User: The target is an HNH endonuclease.

Target sequence: MQIKKRCNKQGCREFVEDVSQAYCEEHKGHTNKQYNQFRETYNKEYVSFYKSTAWRKKRKQALRRDEYICRRCKDEFGLITIATLVDHIQPSKIAWELRLDIDNLQAMCDECHAIKTAEDKIKYNL

Starting minibinder sequence: QESDLEFLKKQIPRIVKMIEEKLEKAKGDPKERKRLIKLYKNLGKQIAKLMKKLEEEEEEENQ

The predicted pose of the binder on its target:
Amino acid sequence: MQIKKRCNKQGCREFVEDVSQAYCEEHKGHTNKQYNQFRETYNKEYVSFYKSTAWRKKRKQALRRDEYICRRCKDEFGLITIATLVDHIQPSKIAWELRLDIDNLQAMCDECHAIKTAEDKIKYNL
Amino acid sequence: QESDLEFLKKQIPRIVKMIEEKLEKAKGDPKERKRLIKLYKNLGKQIAKLMKKLEEEEEEENQ
């Protein structure tokens, strides 16, 4: 007799033949209402942070501290370029508690930020 | 007190001077000088964009 488990979708009575799977074939793409609502709520908090007065103050503080010079260009390449934005050294999605810590902020030019964003996606599996 | 736009306006001449010094140090190295000139060819556009962004932010704060 083969052991079977139920699909994890609320209210579904189907069985999954492969016990390593959480969902039946019908609900295999189920990322669904609860996951999407969670993601939307998380995204609202994330977007709200970047609109906040607290963030704007810290961003300005970091730009002044770094004298509008890209930290990565200067420190890694010995190049002077103008910084146009402020980057979280550890991304806010990874270290939310450090989102307003000035020591976790650095001024960057657009090019270095694009490079670091790509590096962070690999490093943190984003 | 000093606005972020006023601060940036003071920093721009300093940044330009640092860039000019790097170009002067590369005077005896035509390949490096050409690389630096290419790197900095869009600097004026970048500065103009940043100044416009700070002007817009200052207007929002004053409303």

Model: The structures and outcomes that follow are computed predictions rather than measurements, and real binding may differ.

User: In the first trial, is binding to the target lower or higher after the binder swap L39H?

Model: Neither; predicted binding is essentially the same. L39, in the binder's second helix, rests against target L79. Histidine keeps that contact and adds hydrogen bonds to target T81 and the backbone of I80. Elsewhere, binder Q46 meets target I82, but binder I15 leaves target Y68 and binder E57 loses its salt bridge to target R59. The gains and losses may cancel. The starting design remains the running best.

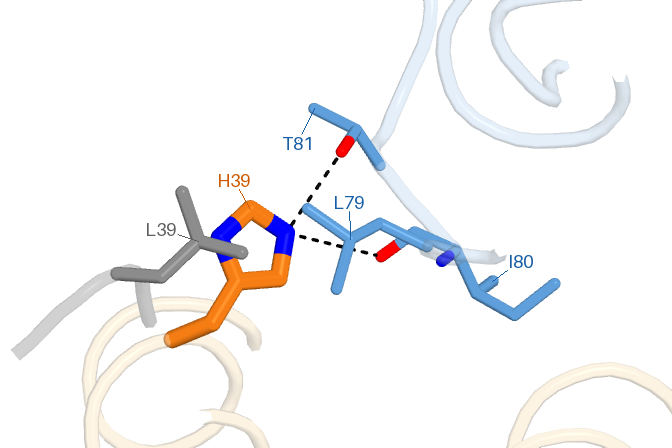
L39H beside target L79, I80 and T81, with the old side chain gray, the new one orange and target residues blue. These views use one predicted model apiece and draw its polar contacts as dashes; only those that persist from model to model count as bonds in the text.

User: Tell me if E2I compromises binding.

Model: Yes, predicted binding is compromised, so the swap is dropped. E2, in the binder's opening loop, holds target R64 through a salt bridge and a backbone hydrogen bond. Uncharged isoleucine keeps only the backbone bond, and binder I15 also slips off target Y68. The contacts do not establish whether either loss causes the decline.

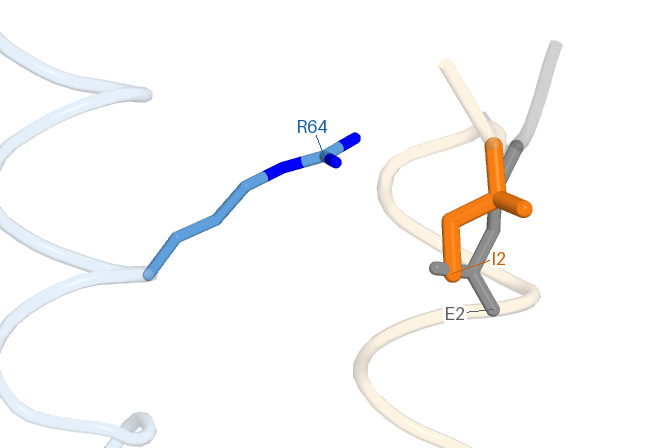
E2I beside target R64.

User: Does binding survive F7E with M18Y intact?

Model: No, it is predicted to weaken greatly. In the binder's first helix, F7 lies against target R64 and Y68, and M18 against target I69 and I80. The variant cannot be placed reliably, so its new contacts are unknown. Trading an aromatic ring for a charge may spoil packing, and tyrosine may crowd the isoleucines, but neither swap can be blamed alone. Both are dropped.

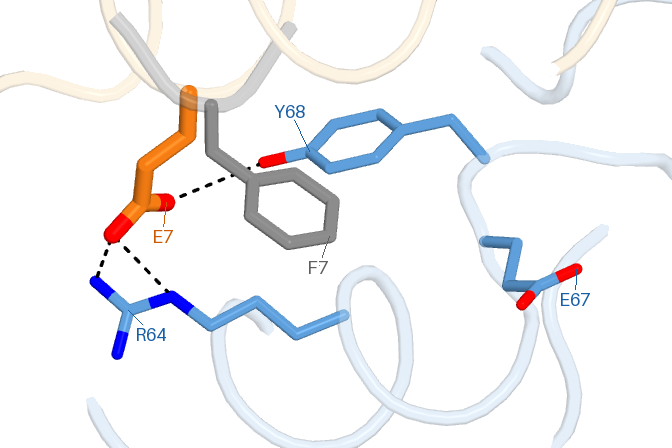
F7E with target R64, E67 and Y68.

User: If we swap in Y40F and L50I, does the binder hold onto the target any differently?

Model: Yes, it is expected to lose much of its hold, and neither swap is kept. In the second helix, binder Y40 touches target I80 and hydrogen bonds to its backbone; phenylalanine lacks the hydroxyl and makes no lasting contact. Binder position 50 keeps target Y68 but trades I82 for T84, while binder L39 leaves target L79. Isoleucine branches close to the backbone and may shift how the helix sits, though the two effects are not separated.

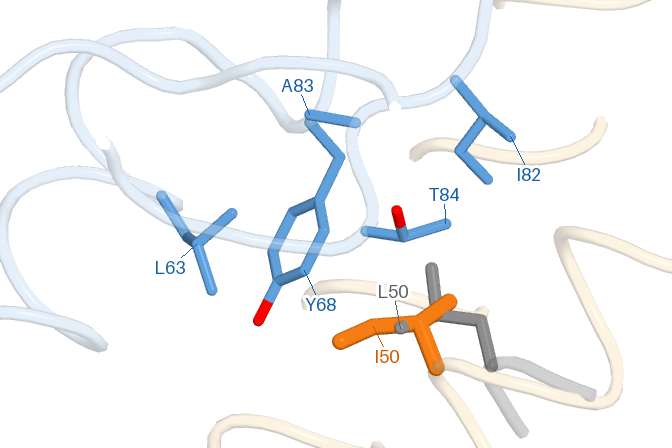
L50I among target residues including Y68, I82 and T84.

User: Is binding preserved in the variant with D4E and Q46F?

Model: No, predicted binding is sharply reduced, and both are dropped. Binder D4, in the first helix, forms salt bridges with target K60 and R64, while binder Q46, in the second, only grazes target I82. No dependable arrangement emerges for the variant. Glutamate's extra length or phenylalanine's bulk might fit poorly, but the cause is unresolved.

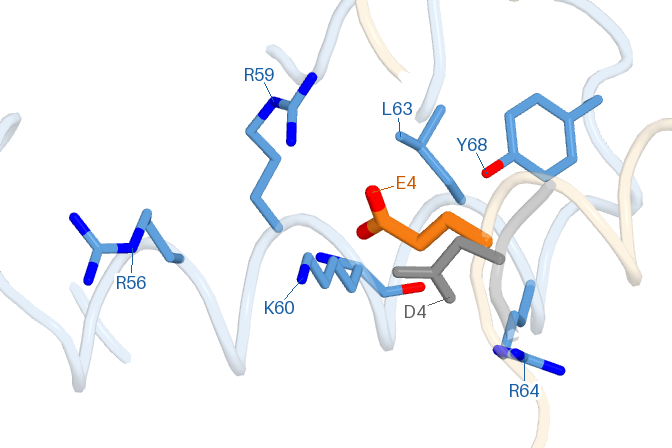
D4E overlaid on the earlier design's pose, near target R59, K60, R64 and Y68.

User: Is binding lower or higher after L39H together with L43Q?

Model: Higher, by prediction, and this becomes the running best. Binder H39 touches target L79 and T81 and again hydrogen bonds to T81 and the I80 backbone. One helical turn along, binder L43 simply leans on target I82, whereas glutamine hydrogen bonds to that residue's backbone and rests against target T81. Polar side chains seem to suit the exposed backbone of this target loop. Since L39H alone makes little difference, L43Q appears to supply the gain, by itself or in cooperation with histidine.

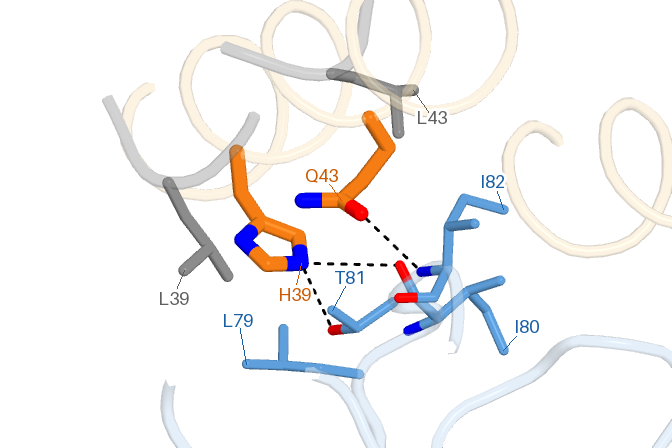
L39H and L43Q along target L79, I80, T81 and I82.

User: Tell me if adding E2D compromises binding.

Model: No, predicted binding is intact. The shorter aspartate keeps the backbone hydrogen bond to target R64 but loses the salt bridge, which suggests that bridge is dispensable here. The running best keeps E2.

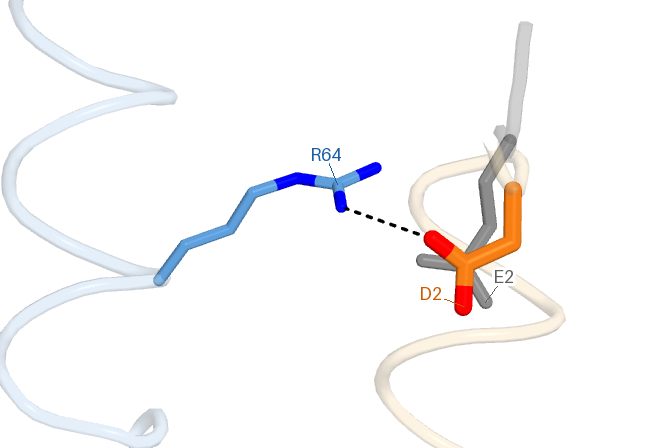
E2D beside target R64.

User: Does binding survive R14H intact?

Model: Yes, it is modelled as intact. R14, in the binder's first helix, forms a salt bridge with target E67, while the shorter, mostly neutral histidine finds no stable partner. Competition from water may make this charge pair worth little. The running best is unchanged.

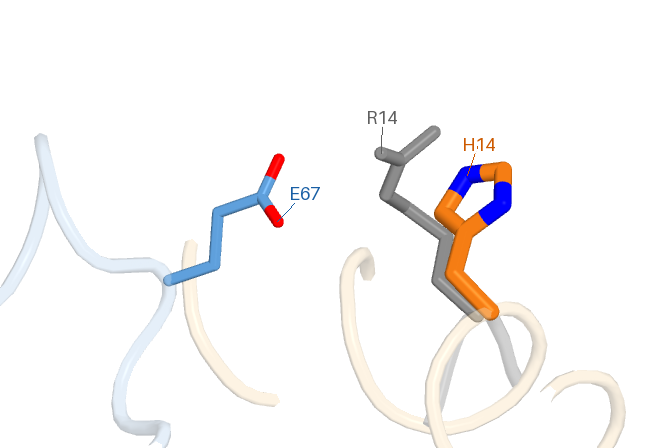
R14H beside target E67.

User: If we swap in I47Y, does the binder hold on any differently?

Model: Yes, its predicted hold is far weaker, so I47 stays. This residue in the binder's second helix sits against target I82, and tyrosine does too, so the contacts do not explain the drop. One possibility is that the space is too tight for a large ring.

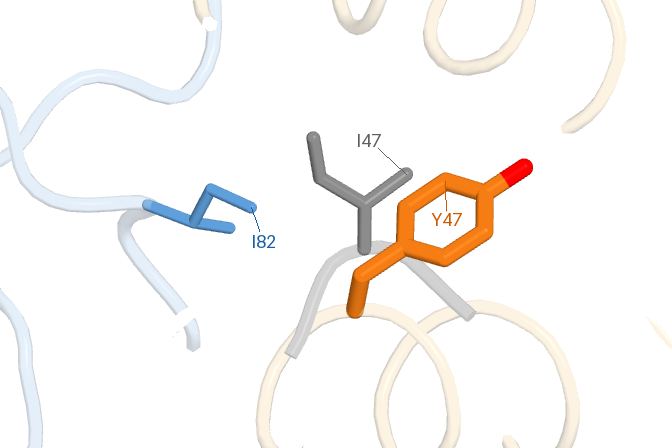
I47Y beside target I82.

User: Is binding preserved in the Y40G variant?

Model: Yes, it is essentially preserved in the prediction. Glycine gives up tyrosine's packing and hydrogen bond with target I80. Meanwhile, binder I15 moves from target I82 to I69, and binder L50 reaches target I82 as binder Q46 leaves it. The tyrosine thus appears dispensable in this design, perhaps because binder H39 and Q43 secure the same loop. With no gain, the running best keeps Y40.

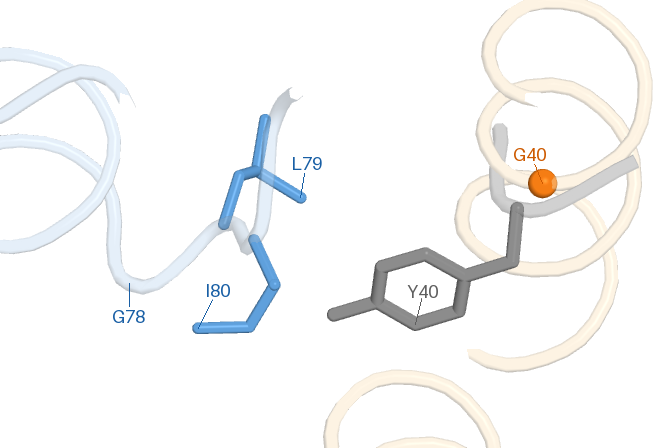
Y40G with target G78, L79 and I80.

User: Is binding lower or higher after I47V?

Model: Neither; it is computed to be about the same. Valine maintains the contact with target I82, and binder I15 picks up target I69. Set beside the tyrosine result, this suggests that binder position 47 suits a compact hydrophobic side chain. The swap is not carried forward.

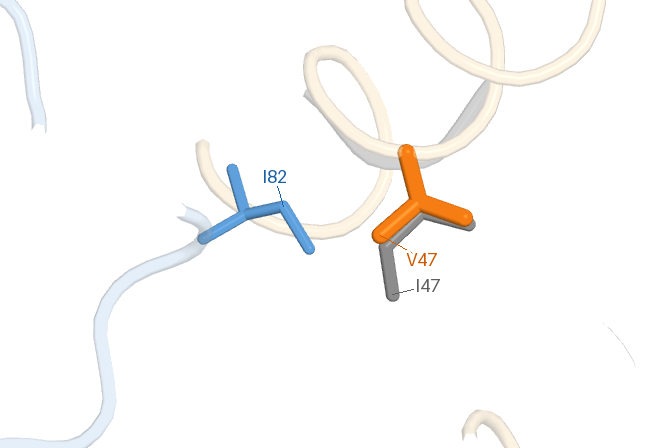
I47V beside target I82.

User: Tell me if Q11V compromises binding.

Model: It doesn't; it strengthens predicted binding and joins H39 and Q43 in the running best. At this position in the binder's first helix, glutamine and valine alike only brush target E67, so direct contact does not explain the gain. Binder I15, a turn away, gains contact with target I69, which may reflect better seating of the helix. However, that contact also appears with Y40G and I47V without any benefit.

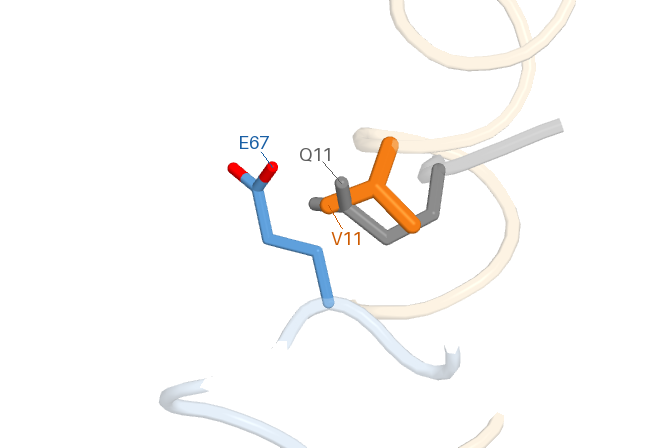
Q11V beside target E67.

User: Does binding survive E2I intact on this running best?

Model: Yes, it is expected to stay intact, though the swap is not kept. Isoleucine again loses the salt bridge to target R64 and retains the backbone hydrogen bond. In the starting design, where it lowers predicted binding, it also separates binder I15 from target Y68, a contact already absent here. Its cost apparently depends on the rest of the binder.

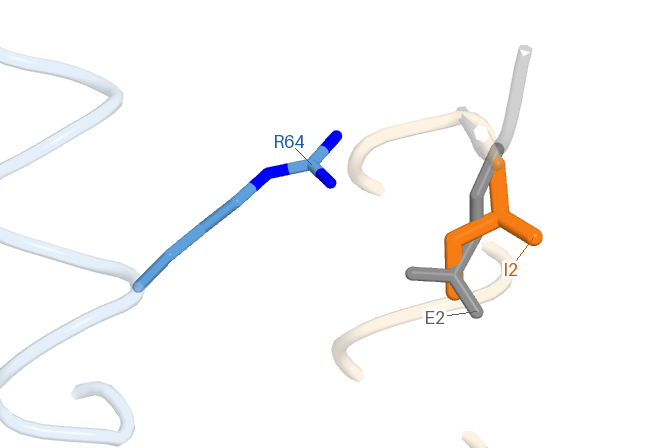
E2I next to target R64.

User: If we swap in F7G, does the binder hold on any differently?

Model: Yes, it is predicted to lose hold, so F7 stays. The ring lies against target R64 and Y68, which glycine hardly reaches. Binder S3 and D4 also lose their bonds to target R64. Binder D4 turns to target R59 and Y68, and binder V11 meets target Y68, but these contacts do not appear to compensate. The ring probably both supplies packing and positions its neighbours.

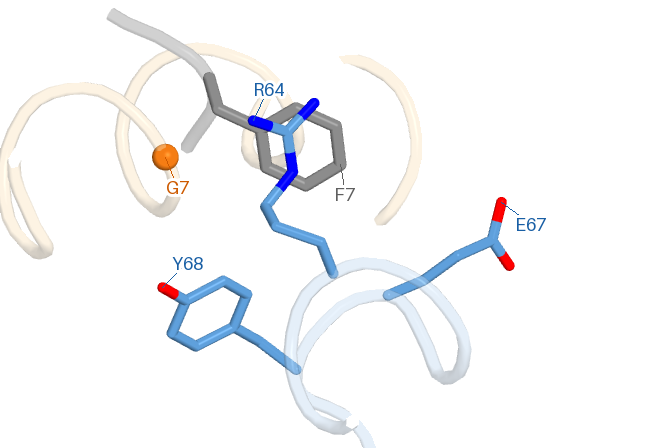
F7G with target R64, E67 and Y68.

User: Is binding preserved with L8F and R33Y?

Model: Yes, predicted binding is essentially preserved. Phenylalanine at position 8, in the binder's first helix, meets target Y68 as leucine does, suggesting room for either hydrophobic shape. Position 33, in the second helix, has no persistent target contact before or after. Binder Y40 loses touch with target L79 at no evident cost. Neither swap is kept.

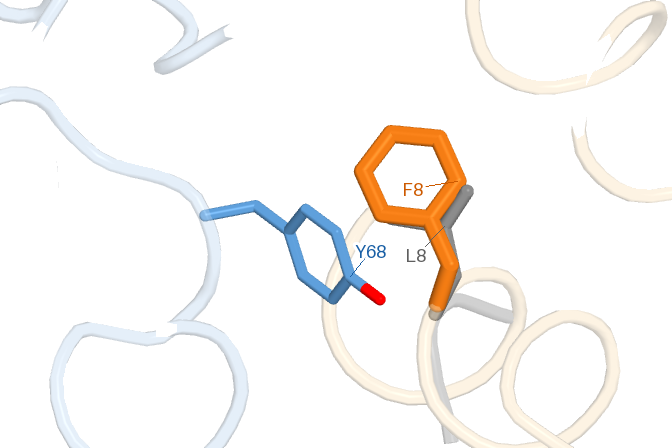
L8F beside target Y68.

User: Is binding lower or higher after Y40P?

Model: Lower, according to the prediction, so the swap is dropped. Proline loses tyrosine's contacts with target L79 and I80. In addition, binder H39 loses its hydrogen bond to the target I80 backbone, and binder I15 and Q46 leave target I82. Because glycine is tolerated here, the likelier cause is that proline distorts the helix and disturbs neighbouring H39.

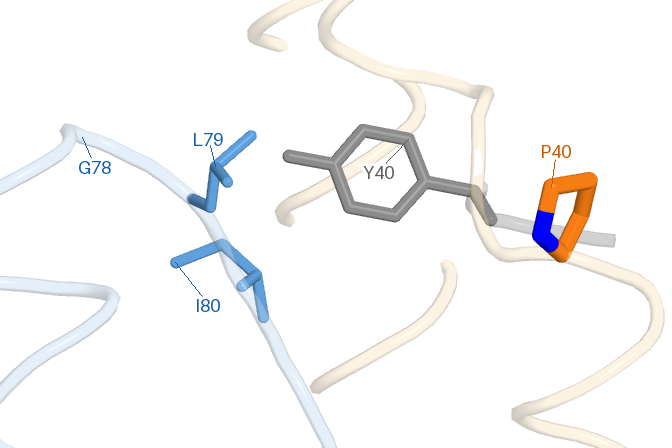
Y40P with target G78, L79 and I80.

User: Tell me if I19V with Q46R compromises binding.

Model: No, modelled binding is intact. Valine at position 19, in the binder's first helix, still touches target I80. Arginine at binder position 46 keeps glutamine's contact with target I82 and adds a hydrogen bond to its backbone. That bond may be worth little, or the smaller valine may offset it. The running best is unchanged.

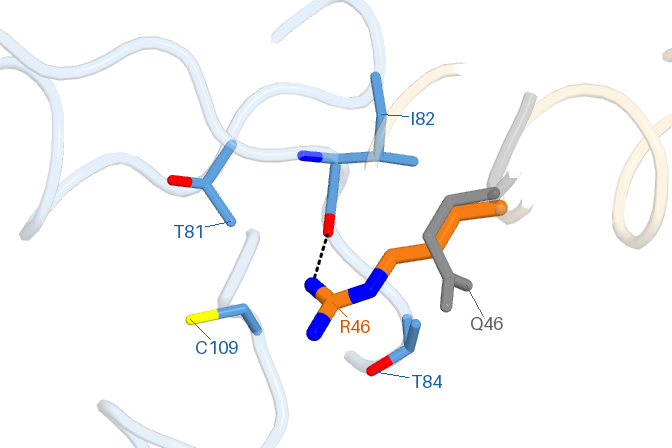
Q46R with target T81, I82, T84 and C109.

User: Does binding survive E2I with E58D intact?

Model: Yes, it is predicted to be intact. Isoleucine once more keeps only the backbone hydrogen bond to target R64. Position 58, late in the binder's second helix, does not consistently engage the target with either acidic side chain. Neither swap is carried forward.

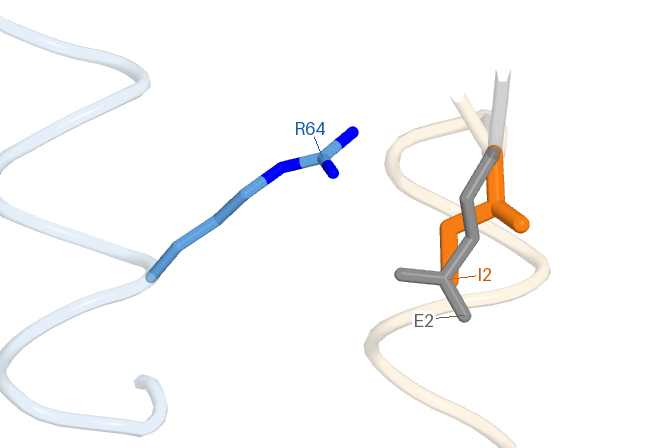
E2I with target R64.

User: Which design is best overall?

Model: The design carrying L39H, L43Q and Q11V. It is predicted to bind better than the start, and its interface is modelled with confidence.

Final sequence: QESDLEFLKKVIPRIVKMIEEKLEKAKGDPKERKRLIKHYKNQGKQIAKLMKKLEEEEEEENQ

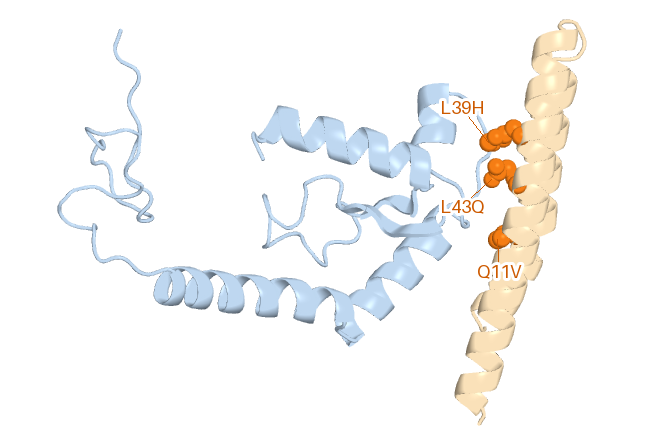
The whole final complex, with the target pale blue, the binder pale orange and side chains that differ from the start as orange spheres.

User: What does this target want from a binder?

Model: The predictions favor a mix of hydrogen bonding and hydrophobic packing along the target loop from G78 to I82. Binder H39 and Q43 supply polar groups for its backbone and for target T81, while binder K22 bonds to the target G78 backbone. Hydrophobic binder residues I15, M18, I19 and I47 cover target I69, I80 and I82, with compact isoleucine or valine preferred at 47.

Around target K60, R64 and Y68, they favor keeping the binder's aromatic F7, alongside acidic D4 and hydrophobic residues at 8 and 50. Valine is favored over glutamine at 11, though the reason is unclear. The salt bridges from binder E2 and R14 appear optional in the improved designs, as does the Y40 side chain.

The predictions argue against stripping the ring from binder position 7, putting bulky tyrosine at 47 or placing proline in the helix at 40. They also disfavor F7E with M18Y, Y40F with L50I, and D4E with Q46F, although those results apply only to the pairs.